The target is an Hpt domain protein from Lysobacter.

Target sequence: MKTPGFEPLSRLLRGDAARVRRVLEVFARCTGEDLQQLDRAWASRDWATIGALTHKMKSGCLQIGETSAAEGLASIEREVSAGSADDTLGRIFATTRDELDGVMMRVIAYLAYPDEAGEA

Starting binder: MSRKEEAEKRFDEDDDPPWFLNKLEELMREEGMSPEEMEEELNEIKLALVELIEAWREKKEKKRE

A model of the two together, with the target as the first chain:
């Protein structure tokens, strides 16, 4: 029995691999674009854009059940809103950014292997 | 209310994902789905996404205790 990622989403979609793939495809497209913009905003210290992107990406991570990544994004949003541009924000950003890479890798791997939902 | 508390409140209140559903619709059109197929698929996916968000909100309430 293979245990693919994103089980909460898959269970709620009744194991329908096509539906799971569509949700993950949307996530990968949107979050891939948002991550590029986030990196540019971070490099230029564009706090308003960082706040908006982390807020949006938080919603996307919740949509696919990646609650740990969503909590990191919420922490960035909170620190930016509080005006906390210090070493703590830098560490939270680095940690969360690495976690988002992991999420993207798992999404891409899932999409490459839509698989084995038929195993009983 | 501090800026941190305000950001947390906005996160808790933003539980409708219209941008995500709009992008799902775009994807399904690219796949050539009929309007009837798209309506059924959007309904099923919307219900699942709402449940994930509600489960997250319940965890946050329990952590507050």
């Amino acid at each position: 029995m293979k245990t693919p990622g994103f089980e909460p989403l898959s269970r709620l979609l009744r194991g329908d691999a096509a539906r799971v793939r569509r949700v993950l495809e949307v996530f990968a497209r949107c979050t891939g674009e948002d991550l590029q913009q986030l990196d540019r905003a971070w490099a230029s210290r564009d706090w308003a854009t960082i706040g908006a992107l982390t807020h949006k990406m938080k919603s996307g991570c919740l949509q696919i059940g990646e609650t740990s990544a969503a909590e990191g994004l919420a922490s960035i949003e909170r620190e930016v809103s509080a005006g906390s541009a210090d070493d703590t924000l830098g560490r939270i950003f680095a940690t969360t950014r690495d976690e988002l890479d992991g999420v993207m890798m798992r999404v891409i791997a899932y999409l490459a292997y839509p698989d084995e939902a038929g195993e009983a | 209310m501090s800026r941190k508390e305000e950001a947390e409140k906005r996160f808790d209140e933003d539980d409708d994902p219209p941008w995500f559903l709009n992008k799902l619709e775009e994807l399904m059109r690219e796949e050539g789905m009929s309007p009837e197929e798209m309506e059924e698929e959007l309904n099923e996916i919307k219900l699942a996404l709402v449940e994930l968000i509600e489960a997250w909100r319940e965890k946050k309430e329990k952590k507050r205790e």

All structures and outcomes here were computed, and none was checked by experiment.

## Phe11→His + Lys63→Glu

With Phe11→His + Lys63→Glu in the binder, predicted binding stayed about level with the reference, the best design so far (here, the starting one). Position 11, in the first helix, made no lasting target contact either way. In the third helix, Lys63's salt bridge to the target's Glu71 became a like-charge pairing, so that bridge probably mattered little.

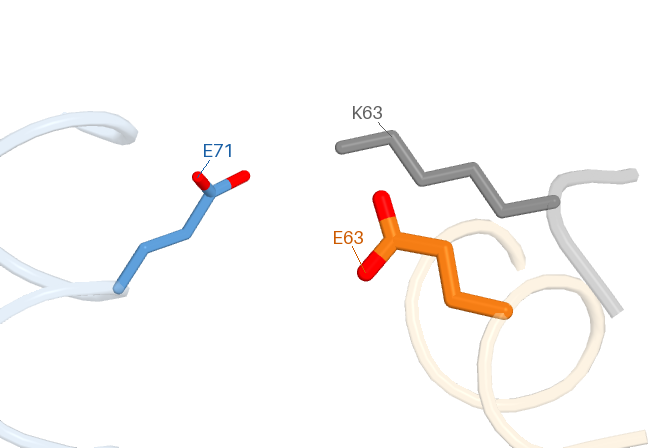
Lys63→Glu beside Glu71, with the old side chain gray, the new one orange and target residues blue. The close-ups each come from a single predicted structure, whose polar contacts are dashed; the discussion ignores those that don't recur across predictions.

## Ala55→Arg

After Ala55→Arg, the modelled complex was about as stable as before. The longer side chain reached from the third helix to the target's Leu12, and binder Ile53 met the target's Leu62, without a clear benefit.

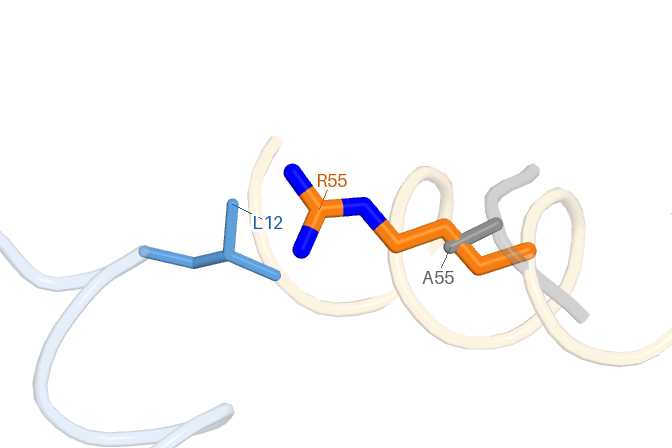
Ala55→Arg near the target's Leu12.

## Phe11→His + Pro17→Ala

Following Phe11→His + Pro17→Ala, the binder was predicted to bind about as strongly as the reference. Position 11 still had no regular partner. In the second helix, Pro17 had brushed the target's Ser59, and alanine brushed its Gln63 instead.

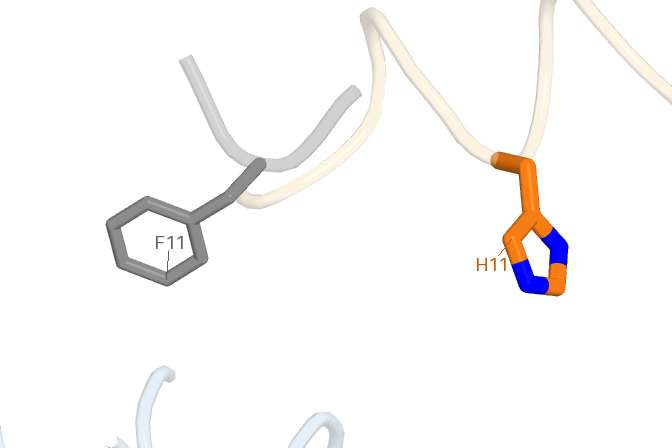
Phe11→His, with the old binder overlaid on the new pose and no target residue close enough to draw.

## Arg3→Tyr + Ala7→Pro

For Arg3→Tyr + Ala7→Pro, computed affinity hardly moved. Neither first-helix position held a target contact before or after, which may explain why even a helix-breaking proline was tolerated.

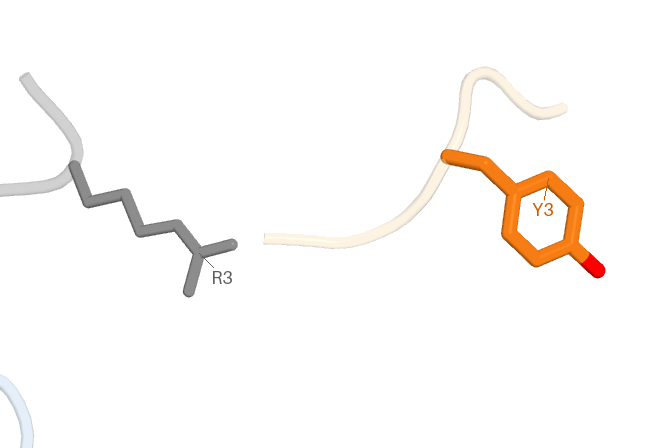
Arg3→Tyr, with the old binder overlaid on the new pose and no target residue within drawing range.

## Pro17→Gln + Phe20→Pro

Consider Pro17→Gln + Phe20→Pro: this mutant had lower predicted affinity than the reference. It could not be placed reliably on the target. Phe20 had rested against the target's Val23, Val26, Phe27 and Gln63. Proline may have cost that packing and distorted the second helix, though Gln17 could share the blame.

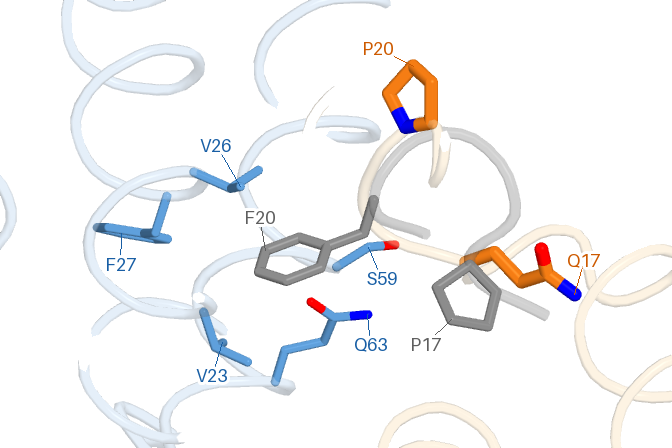
Phe20→Pro and Pro17→Gln near the target's Val23, Val26, Phe27, Ser59 and Gln63.

## Lys23→Tyr + Glu31→Met

With Lys23→Tyr + Glu31→Met in place, predicted binding fell, and the pose became uncertain. In the second helix, Lys23 had lain against the target's Val26 and Cys30, while Glu31 paired with its Arg22. A rigid ring may have fitted worse than flexible lysine, but the two edits could not be separated.

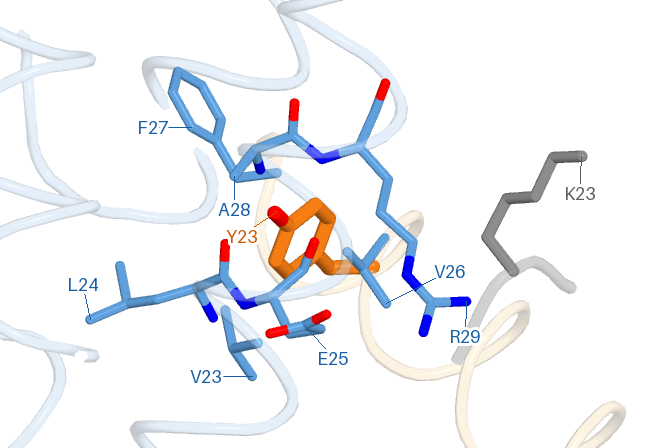
Lys23→Tyr overlaid on the earlier pose, beside the target's Val23 through Arg29.

## Glu40→Gln

Once the binder acquired Glu40→Gln, the complex was expected to be about equally stable. This third-helix position had no persistent partner, charged or neutral. Binder Met33 slipped off the target's Arg22 at no evident cost.

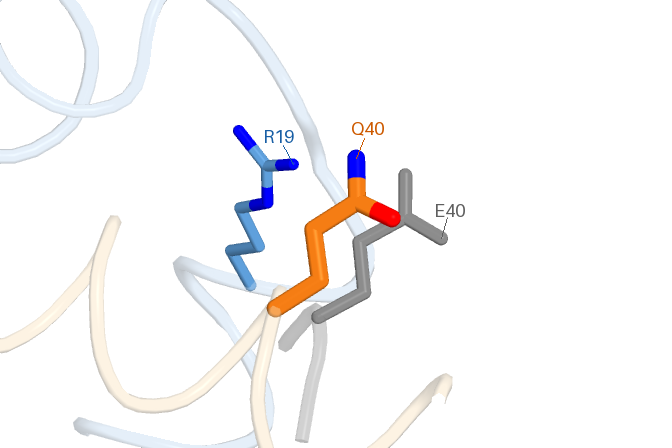
Glu40→Gln with the target's Arg19.

## Pro17→Ala + Ala55→Arg

Following Pro17→Ala + Ala55→Arg, the binder was predicted to bind far more strongly, and this mutant became the reference. Ala17's backbone hydrogen-bonded to the target's Gln63, plausibly because alanine has the amide hydrogen that proline lacks. Arg55 only grazed the target's Leu12. Binder Asp16 and Leu52 gained contact with the target's His55 and Gln63, respectively.

Both edits had appeared in earlier mutants that changed little, so the gain seemed to depend on the combination.

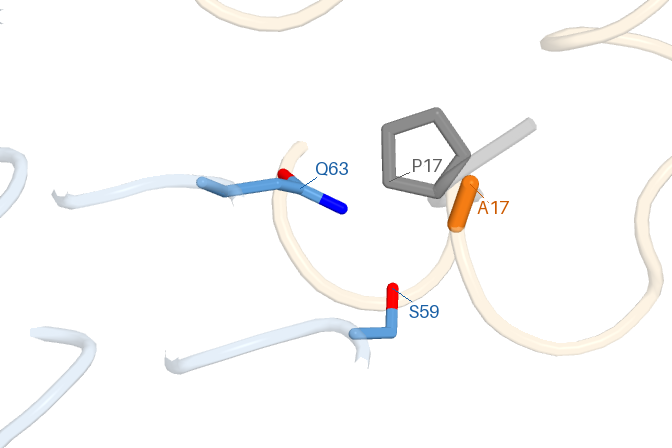
Pro17→Ala near the target's Ser59 and Gln63.

## Pro18→Gln + Met33→Trp

For Pro18→Gln + Met33→Trp, computed affinity improved, and the pair was carried forward. In the loop after the second helix, Met33 had only skimmed the target's Arg22, whereas tryptophan settled against it. Aromatic rings suit arginine's flat, charged group, but Gln18 may also have helped despite having no stable contact. The gain came even though Ala17's hydrogen bond disappeared.

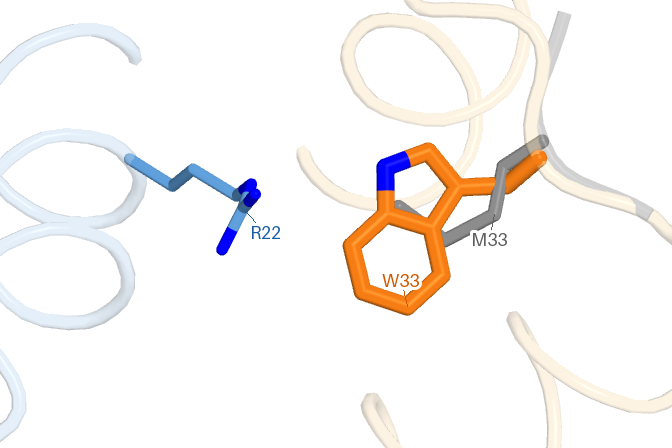
Met33→Trp beside the target's Arg22.

## Glu31→Asp

Take Glu31→Asp: predicted affinity was essentially unchanged. The shorter acid lost the salt bridge to the target's Arg22, suggesting that this pairing was dispensable.

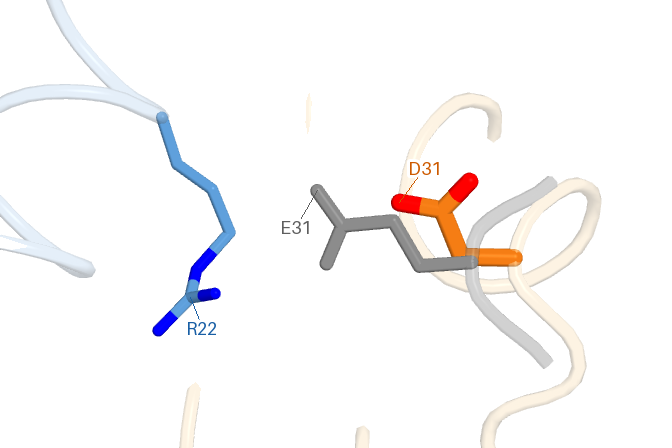
Glu31→Asp with the target's Arg22.

## Glu44→Asp + Glu51→Leu

With Glu44→Asp + Glu51→Leu in place, predicted binding fell sharply. Both third-helix positions kept their target partners: Asp44 stayed against Arg19 and added a salt bridge, and Leu51 touched Leu12 as glutamate had. The contacts did not explain the loss.

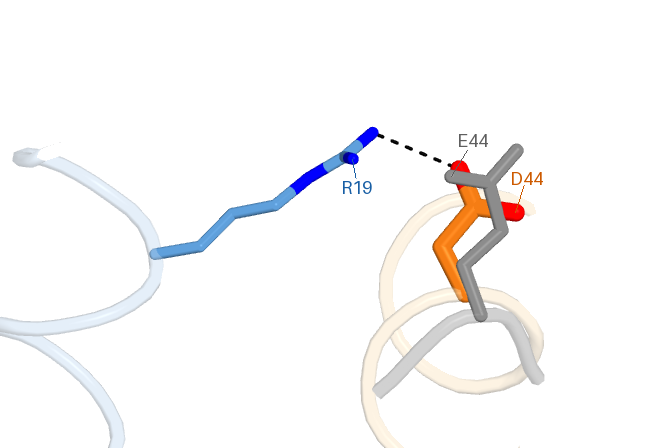
Glu44→Asp beside the target's Arg19.

## Met28→Trp + Leu52→Trp

After Met28→Trp + Leu52→Trp, the modelled complex was much less stable, with no dependable pose. Met28, in the second helix, had just reached the target's Arg22. Leu52, in the third, had nestled among its Pro8, Leu9, Leu12 and Gln63. Tryptophan may have overfilled that site, though either edit could have been responsible.

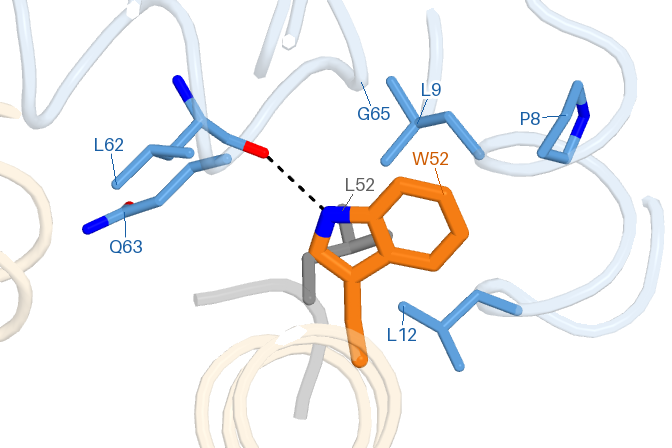
Leu52→Trp among the target's Pro8, Leu9, Leu12, Leu62, Gln63 and Gly65.

## Glu31→Gln + Leu52→Ala

Following Glu31→Gln + Leu52→Ala, the binder was expected to bind about as strongly as the reference. Gln31 gave up the salt bridge to the target's Arg22 and lightly touched its Glu25. Of leucine's target partners, Ala52 kept only Gln63. Filling this site was apparently not essential, perhaps because binder Ile45 gained packing against the target's Arg19 and Val23.

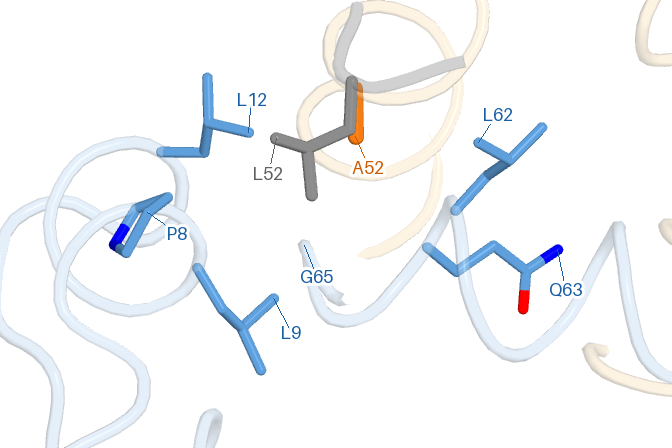
Leu52→Ala among the target's Pro8, Leu9, Leu12, Leu62, Gln63 and Gly65.

## Leu49→Tyr

For Leu49→Tyr, computed affinity dropped far below the reference. Leu49 had leaned from the third helix onto the target's Gln63, and the mutant had no trustworthy placement. The ring was probably too bulky for the space.

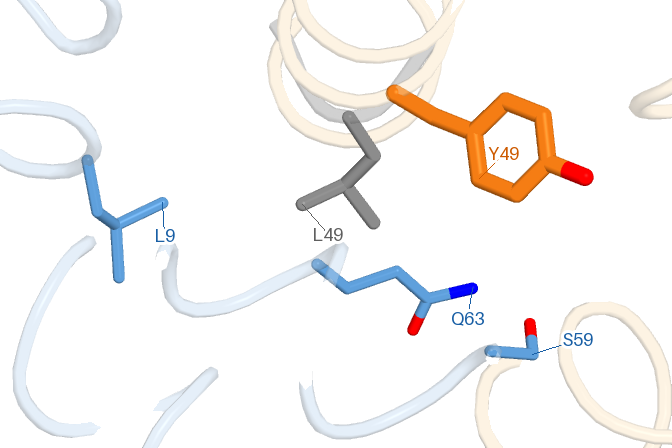
Leu49→Tyr overlaid on the earlier pose, near the target's Leu9, Ser59 and Gln63.

## Leu49→Gln

Consider Leu49→Gln: predicted affinity rose, making this the reference. Glutamine kept leucine's packing against the target's Gln63 and added a hydrogen bond to it. A slim, flexible amide seemed to match this polar partner without tyrosine's bulk. The gain came despite binder Glu31 losing its salt bridge to the target's Arg22.

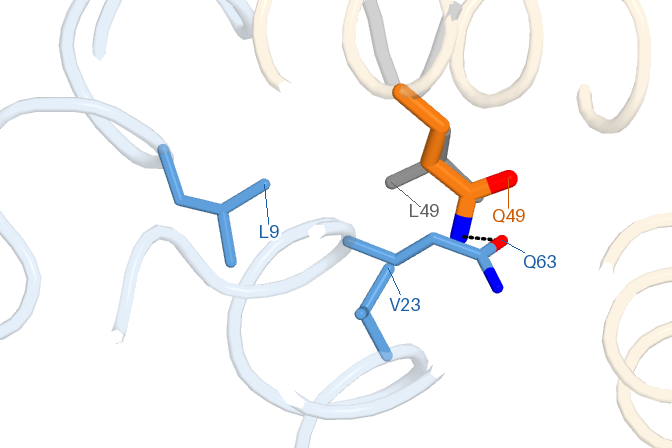
Leu49→Gln near the target's Leu9, Val23 and Gln63.

## Leu52→Asn

With Leu52→Asn in place, predicted binding fell steeply. Leucine had by now contacted the target's Pro8, Leu9, Leu12, Gln63, Ile64 and Gly65. Asparagine kept only Leu12 and hydrogen-bonded to the backbone of the target's Leu62, while binder Gln49 shifted its bond to Gln63's backbone. Since alanine had been tolerated in an earlier mutant, the likelier problem was a polar group in a greasy site rather than lost bulk alone.

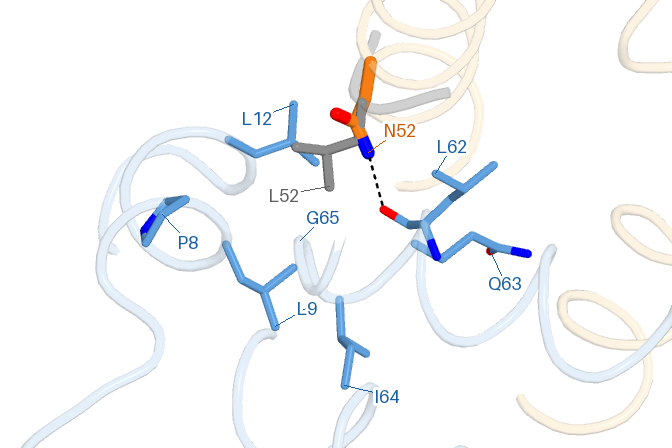
Leu52→Asn among the target's Pro8, Leu9, Leu12 and Leu62 through Gly65.

## Phe20→Ile

Once the binder acquired Phe20→Ile, the modelled complex became more stable, and the edit was kept. Isoleucine retained the target's Val26 and Gln63 but let go of Val23, Phe27 and Gly60. Meanwhile, binder Asp14 and Asp16 engaged the target's His55, and Ala17 recovered its backbone bond to Gln63. A smaller hydrophobic side chain may have let this stretch settle better, without the helix disruption expected of proline.

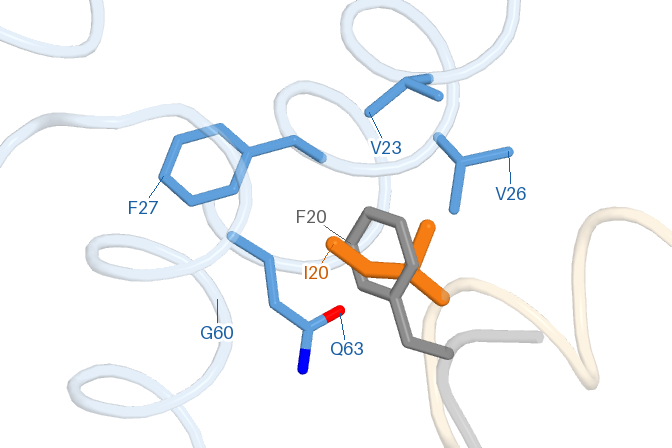
Phe20→Ile near the target's Val23, Val26, Phe27, Gly60 and Gln63.

## What this target wants

The best design carried Pro17→Ala + Pro18→Gln + Phe20→Ile + Met33→Trp + Leu49→Gln + Ala55→Arg. It was predicted to bind far better than the starting binder, with a confidently modelled interface.

Final binder: MSRKEEAEKRFDEDDDAQWILNKLEELMREEGWSPEEMEEELNEIKLAQVELIERWREKKEKKRE

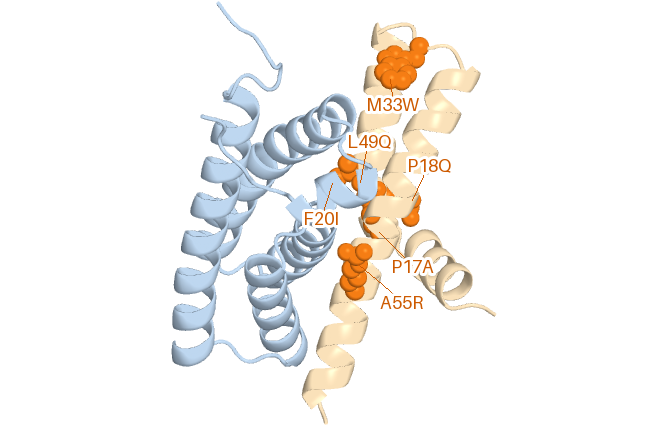
The final complex, with the target pale blue, the binder pale orange and the changed side chains as orange spheres.

The predictions favored a binder whose second and third helices surrounded the target's Gln63, with hydrogen bonds from Ala17's backbone and Gln49, and compact hydrophobic packing from Ile20. Binder position 52 suited a nonpolar residue no larger than leucine, facing the target's Pro8, Leu9 and Leu12. Trp33 against the target's Arg22 and Arg55 against its Leu12 also belonged to the favored design, though each arrived with a partner edit.

The binder's unedited Trp19 covered the target's Phe27, Cys30, Lys56 and Gly60, and its Trp56 covered Leu62, Thr67, Glu71 and Ala74. Binder Glu41 and Glu44 met the target's Arg19.

The predictions argued against tyrosine at binder position 49 and asparagine at 52. Less certainly, because they came in pairs, they disfavored Pro20, Tyr23, Trp52 and Asp44 with Leu51. Salt bridges from binder positions 31 and 63 appeared expendable, and extra contacts alone did not guarantee better predicted binding.